# Reading a nanobody interface, change by change

A tryptophan on a helix marks this site on the target, an N-acetyltransferase domain-containing protein. The site also includes basic helix residues and strands bearing both nonpolar and polar side chains. The binder is a nanobody that meets this surface mainly through its CDR2 and CDR3 loops. However plausible they look, all structures and outcomes here are computed, not measured.

Target sequence: MGRVTAPEPLCSSHQLAEFVSGEVVLDDWLKQRGLKNQALGAARTFVVCKTDTKQVAGFYSLATGSVNHVEATGSLRRNMPDPIPVIILARLAVDESCRGQGLGADLLHDAVLRCYRVSKNIGVRAIMVHALTEEAKGFYLHHGFKASQTQDRTLFLKLPQ

Starting nanobody: QLQLQESGPGLVKPSETLSLTCTVSGGSIKDGDYDWGWIRQPPGKGLEWIGHIYRLFARIYNPSLENRVTISVDTSKNQFSLKLSSVTAADTAVYYCARVPGDTFAIEEDDIDYRGQGTLVTVSS

Backbone model:
Amino acid sequence: MGRVTAPEPLCSSHQLAEFVSGEVVLDDWLKQRGLKNQALGAARTFVVCKTDTKQVAGFYSLATGSVNHVEATGSLRRNMPDPIPVIILARLAVDESCRGQGLGADLLHDAVLRCYRVSKNIGVRAIMVHALTEEAKGFYLHHGFKASQTQDRTLFLKLPQ
Amino acid sequence: QLQLQESGPGLVKPSETLSLTCTVSGGSIKDGDYDWGWIRQPPGKGLEWIGHIYRLFARIYNPSLENRVTISVDTSKNQFSLKLSSVTAADTAVYYCARVPGDTFAIEEDDIDYRGQGTLVTVSS
Repeated sequence: MGRVTAPEPLCSSHQLAEFVSGEVVLDDWLKQRGLKNQALGAARTFVVCKTDTKQVAGFYSLATGSVNHVEATGSLRRNMPDPIPVIILARLAVDESCRGQGLGADLLHDAVLRCYRVSKNIGVRAIMVHALTEEAKGFYLHHGFKASQTQDRTLFLKLPQ
Repeated sequence: QLQLQESGPGLVKPSETLSLTCTVSGGSIKDGDYDWGWIRQPPGKGLEWIGHIYRLFARIYNPSLENRVTISVDTSKNQFSLKLSSVTAADTAVYYCARVPGDTFAIEEDDIDYRGQGTLVTVSS
């Protein structure tokens, strides 16, 4: 954390051009769609920058979504409205130069705390994520996410009520 | 070859619900690596994202429409559907169903690898 700034909303002053996470799909989305989605209200992207710069070193994106009650299973379904409101953590990535330093876990922790604060005021029940790779799936499993029984590489973390 | 085909009424009265179905052939809607969604193009305007099924599980809707939109899936029929409630003349558009291989929020034309021919829905009293 001393190597990066505190998480803050993505804005036009952030420098994105050199961001390389190892997943081109995530890099391209941040560079080409992040600000547009922010303006549309379709997603909220949060970034950390290298200390004393605006050069992005990591990010995650949150969106609201829902799960139809008839399509949910297990504990995600019980005592829930129809549809079930969820928060989607669609993207979480760290620049390759900042890997191996716990930044991914720190970003995930910030995302979970932010979702928890939202849930105190809005009736959302879980965080959902789709892992692009088996390595990413392992990361989320390690941090307490549960794998979906029906959707490959989809995971969820129930939010405390 | 994967094909998507929209079906449903082409004329809907104001305040009623627009209902469309997309039938997928030559591939499976159960493939969780794709998003399946609806977009529309009002006369003389650009493409507008309506909403989509995120990884066959969650729904993500355009915030401007989300109070009126429901997207459902029927994997046994290899179909997904759109319901848009309380329509007005402003909802007159060509409606398309689409498959998106990438992970995105707002769907843009460049995100789509397969889409239907489109179906015109006119809202008229």

Numbering runs sequentially along each chain and follows no antibody scheme. Each step changes the binder and is compared with the baseline, the best design so far.

## CDR2 and a charged neighbor in CDR3

Does the binder hold the target more tightly or more loosely with R59L and D103Y? Far more loosely, the prediction says. In the baseline, CDR2's R59 makes a backbone hydrogen bond with target S66 and a salt bridge with E71, while CDR3's D103 pairs with target R91. The variant cannot be placed reliably on the target. Losing complementary charges may be the cause, but neither change can be blamed alone.

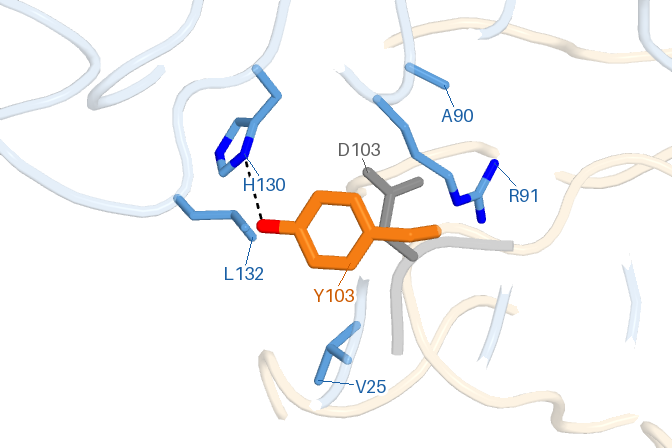
D103Y is shown with target R91, H130 and L132, with the old side chain gray, the new one orange and target residues blue. The close-ups each come from a single predicted structure, whose polar contacts are dashed; the discussion ignores those that don't recur across predictions.

Would you expect R55Y and L56Y to help the binder engage? No, predicted engagement is about the same, and neither is kept. The new CDR2 tyrosines rest against target H130 and Q151 respectively, as their predecessors do, which suggests that both positions tolerate a ring.

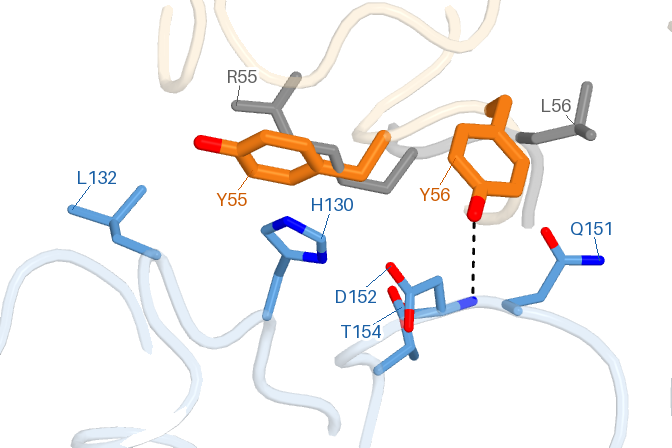
R55Y and L56Y are shown with target H130, L132 and Q151.

Would Y54H compromise the binder's hold? Yes, the modelled hold is far weaker. Y54 in CDR2 lies against target I88 and H130, and with histidine no trustworthy bound arrangement emerges. The smaller, more polar ring probably covers this partly nonpolar patch poorly.

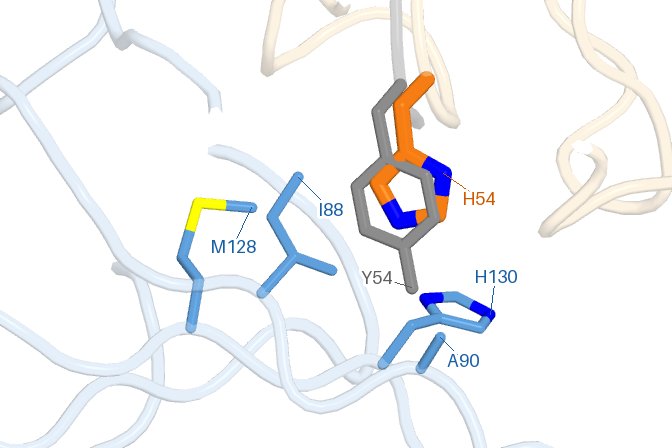
Y54H is shown with target I88, A90, M128 and H130.

Is the binder improved by R55Y alone? It appears not; computed binding hardly moves, and the baseline stands. Tyrosine takes over arginine's contact with target H130. Binder W49 leaves target A42, binder Y54 leaves H130, and binder A106 loses its backbone hydrogen bond to target N37, all without evident net cost.

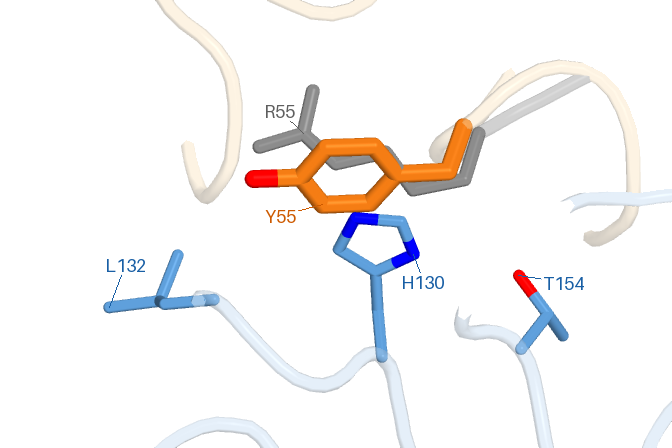
R55Y is shown with target H130, L132 and T154.

If we introduce Y54N and R59K, should the binder improve? No, expect a steep decline. Asparagine removes the ring that covers target I88, while lysine keeps the charge facing target E71 but lacks arginine's broad, forked tip. No dependable complex is available to inspect. The result fits a need for tyrosine at 54, although both changes may contribute.

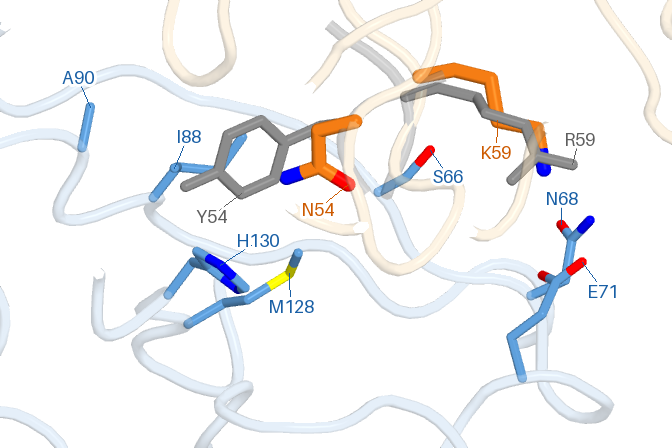
Y54N and R59K are shown with target S66, E71, I88 and H130.

Do L56I and F57V sacrifice binding strength? No, predicted strength improves, and this CDR2 pair enters the baseline. F57 contacts target V67, M128 and Q151; valine keeps the latter two and trades V67 for E71. I56 only grazes target E71 and Q151, whereas leucine sits against Q151. A compact, branched side chain may suit 57 better, but this step cannot separate the changes.

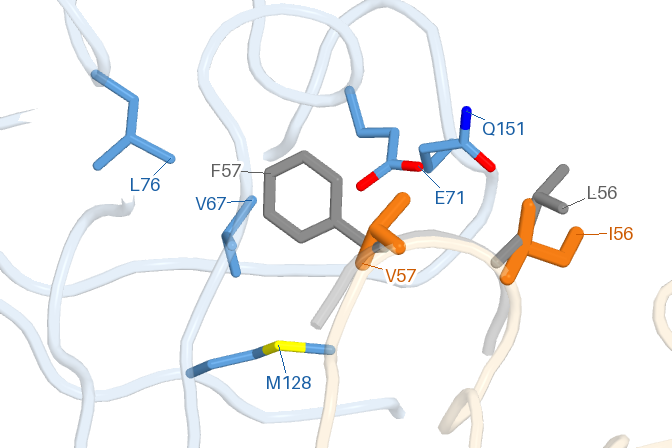
L56I and F57V are shown with target V67, E71, M128 and Q151.

## CDR3 along the basic helix

Does A106M make binding tighter or looser? Looser, by prediction, so alanine stays. Its backbone hydrogen bond to target N37 gives way to methionine's contacts with target L40 and A42. Meanwhile the binder's framework residues W49 and P63 lose contacts with the target's G41–A42 loop, as though the longer side chain pushes them away.

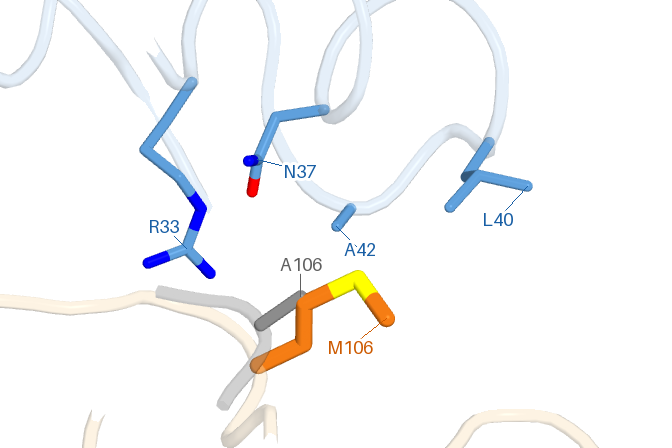
A106M is shown with target N37, L40 and A42.

Should E108Y help the binder engage the target? No, modelled engagement seems unaffected, and the change is set aside. Glutamate forms salt bridges with target R33 and K36, and tyrosine lies against the same pair. A ring resting on these long, cationic side chains may compensate for the lost charge pairing.

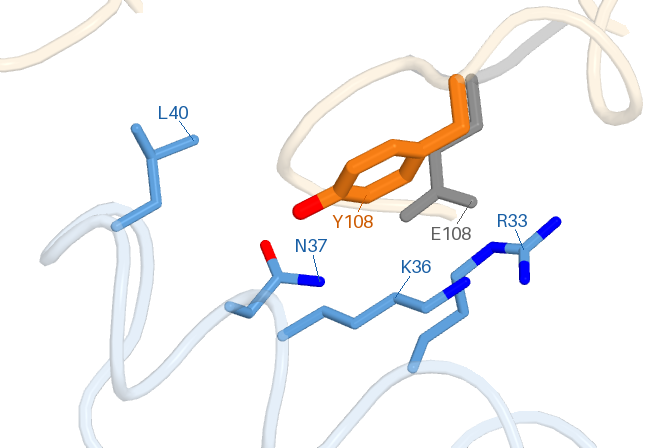
E108Y is shown with target R33, K36, N37 and L40.

Would E108Y combined with I56L in CDR2 weaken the hold? Unlikely; the predicted hold stays about the same, as does the choice of baseline. Y108 again meets target R33 and K36, binder D110 gains a salt bridge with R33, and L56 settles back against target Q151. Since restoring leucine makes little difference, the earlier gain probably comes from F57V.

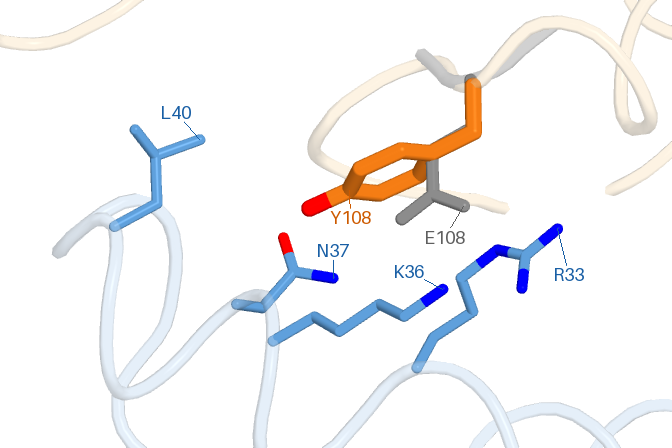
E108Y, one change of this pair, is shown with target R33 and K36.

Is the binder improved by A106V? It appears not; predicted binding worsens. Valine touches target A42, and its backbone hydrogen bond goes to target R33 instead of N37. Binder W49 and P63 lose the same contacts as with methionine. Because the N37 bond also vanishes harmlessly with R55Y, crowding is the likelier explanation for both changes at 106.

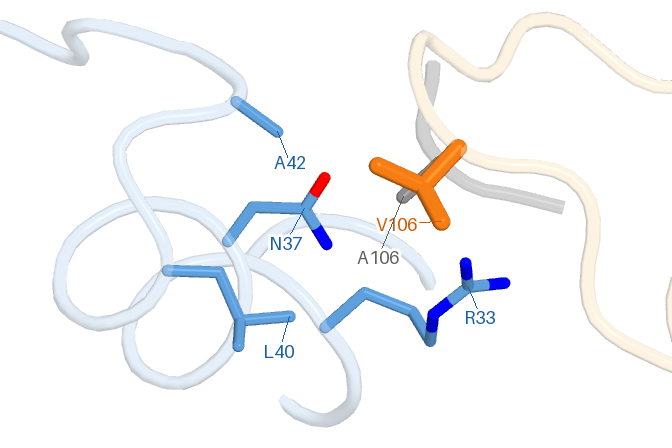
A106V is shown with target R33, N37 and A42.

## The patch around target W29

Should we expect an improvement from Y54V with F105M? No, expect a large decline. Baseline Y54 covers target I88 and M128, whereas valine scarcely reaches M128. In CDR3, F105 contacts target W29, A43, S61, A63 and A90; methionine retains only the alanines. Binder D103 also loses its salt bridge with target R91. Either change could hurt, though every replacement of Y54 so far accompanies a large drop.

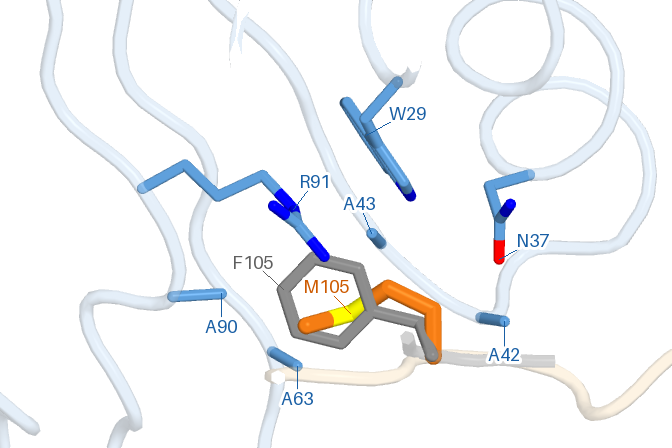
F105M is shown with target W29, A43, A63 and A90.

Does F105L give up binding strength? No, computed strength rises, and leucine joins the baseline. It keeps target W29 and A90 while shedding phenylalanine's contacts with A43, S61 and A63. The contacts alone do not explain the gain; perhaps a smaller, branched hydrocarbon fits with less strain.

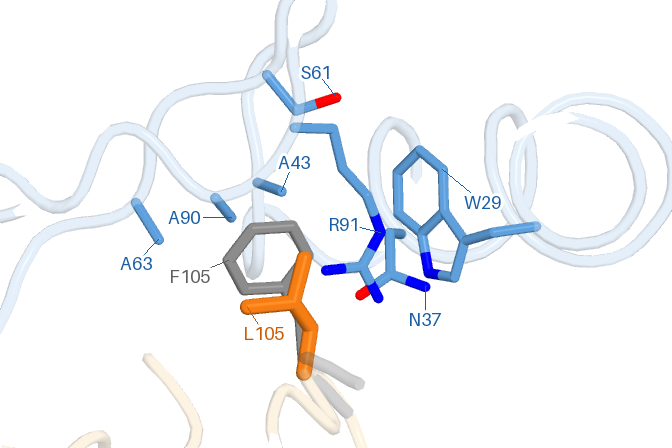
F105L is shown with target W29, S61, A63 and A90.

With L105R, is the target held more tightly or more loosely? Much more loosely in the model, so leucine remains. Arginine loses target W29 and A90, touches A43, and brings its positive charge close to target R91. Repulsion and lost nonpolar packing probably outweigh gains elsewhere, including a salt bridge from binder D33 to target R153.

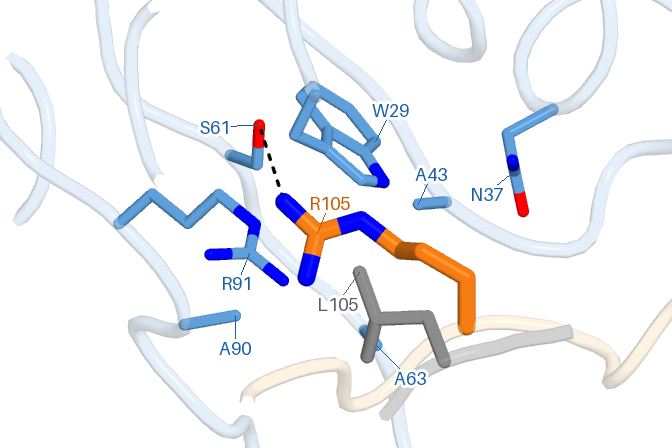
L105R is shown with target W29, A43, A90 and R91.

## CDR2 beside the target's strands

Would you expect R59K alone to aid engagement? No, it is predicted to hinder it, and arginine is retained. Both residues make the backbone hydrogen bond with target S66, so their contacts leave the loss unexplained. Arginine may reach target E71 more readily, but that salt bridge is absent from this baseline's model.

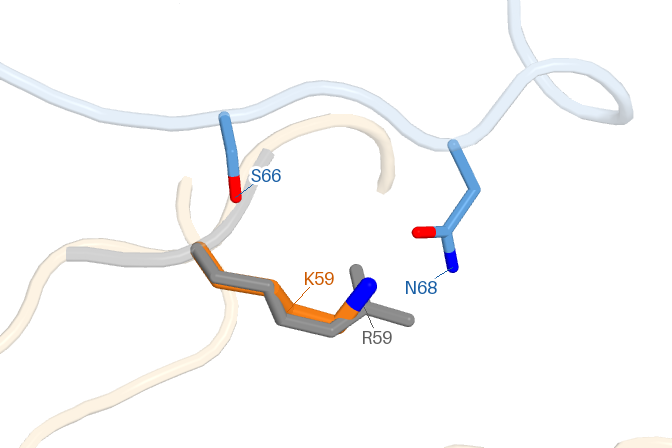
R59K is shown with target S66 and N68.

Is V57I likely to compromise the hold? No, the predicted hold tightens, and the change is kept. Isoleucine preserves valine's contacts with target E71 and Q151, gives up M128, and adds V67 and F156. Its extra carbon plausibly extends nonpolar packing without the bulk of the original phenylalanine.

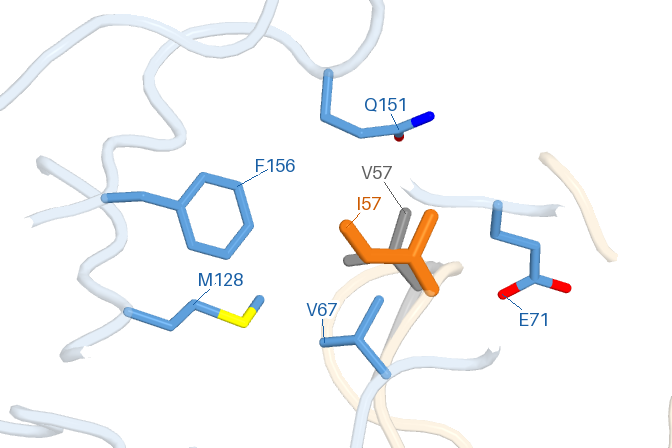
V57I is shown with target V67, E71, Q151 and F156.

## The whole interface

The best design carries L56I, F57I and F105L relative to the start, and is predicted to bind far better.

Final nanobody: QLQLQESGPGLVKPSETLSLTCTVSGGSIKDGDYDWGWIRQPPGKGLEWIGHIYRIIARIYNPSLENRVTISVDTSKNQFSLKLSSVTAADTAVYYCARVPGDTLAIEEDDIDYRGQGTLVTVSS

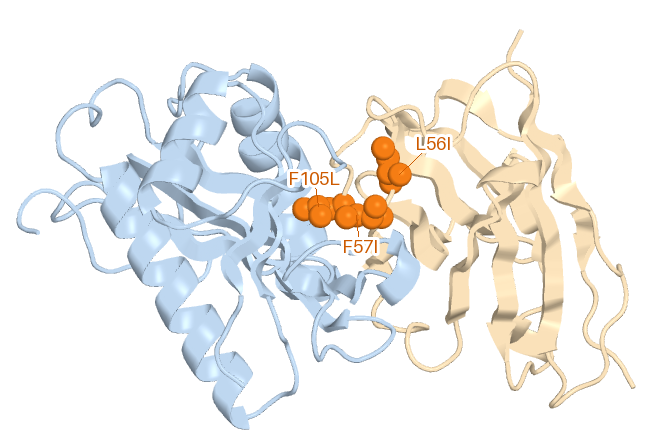
The final complex is shown with the target pale blue, the binder pale orange and the side chains of L56I, F57I and F105L as orange spheres.

For this target, the predictions favor medium-sized, branched hydrocarbons at two binder positions: isoleucine at 57 against target V67 and F156, and leucine at 105 against target W29 and A90. They also favor tyrosine at 54 over target I88 and M128, arginine at 59 beside target S66 and E71, and a small alanine at 106. Keeping binder D103 near target R91 and H130 seems prudent, although it is never changed alone. Binder positions 55, 56 and 108 tolerate the alternatives tried. The predictions argue against shrinking Y54, treating lysine as equivalent to R59, enlarging A106, or placing a positive charge at 105 next to the target's R91.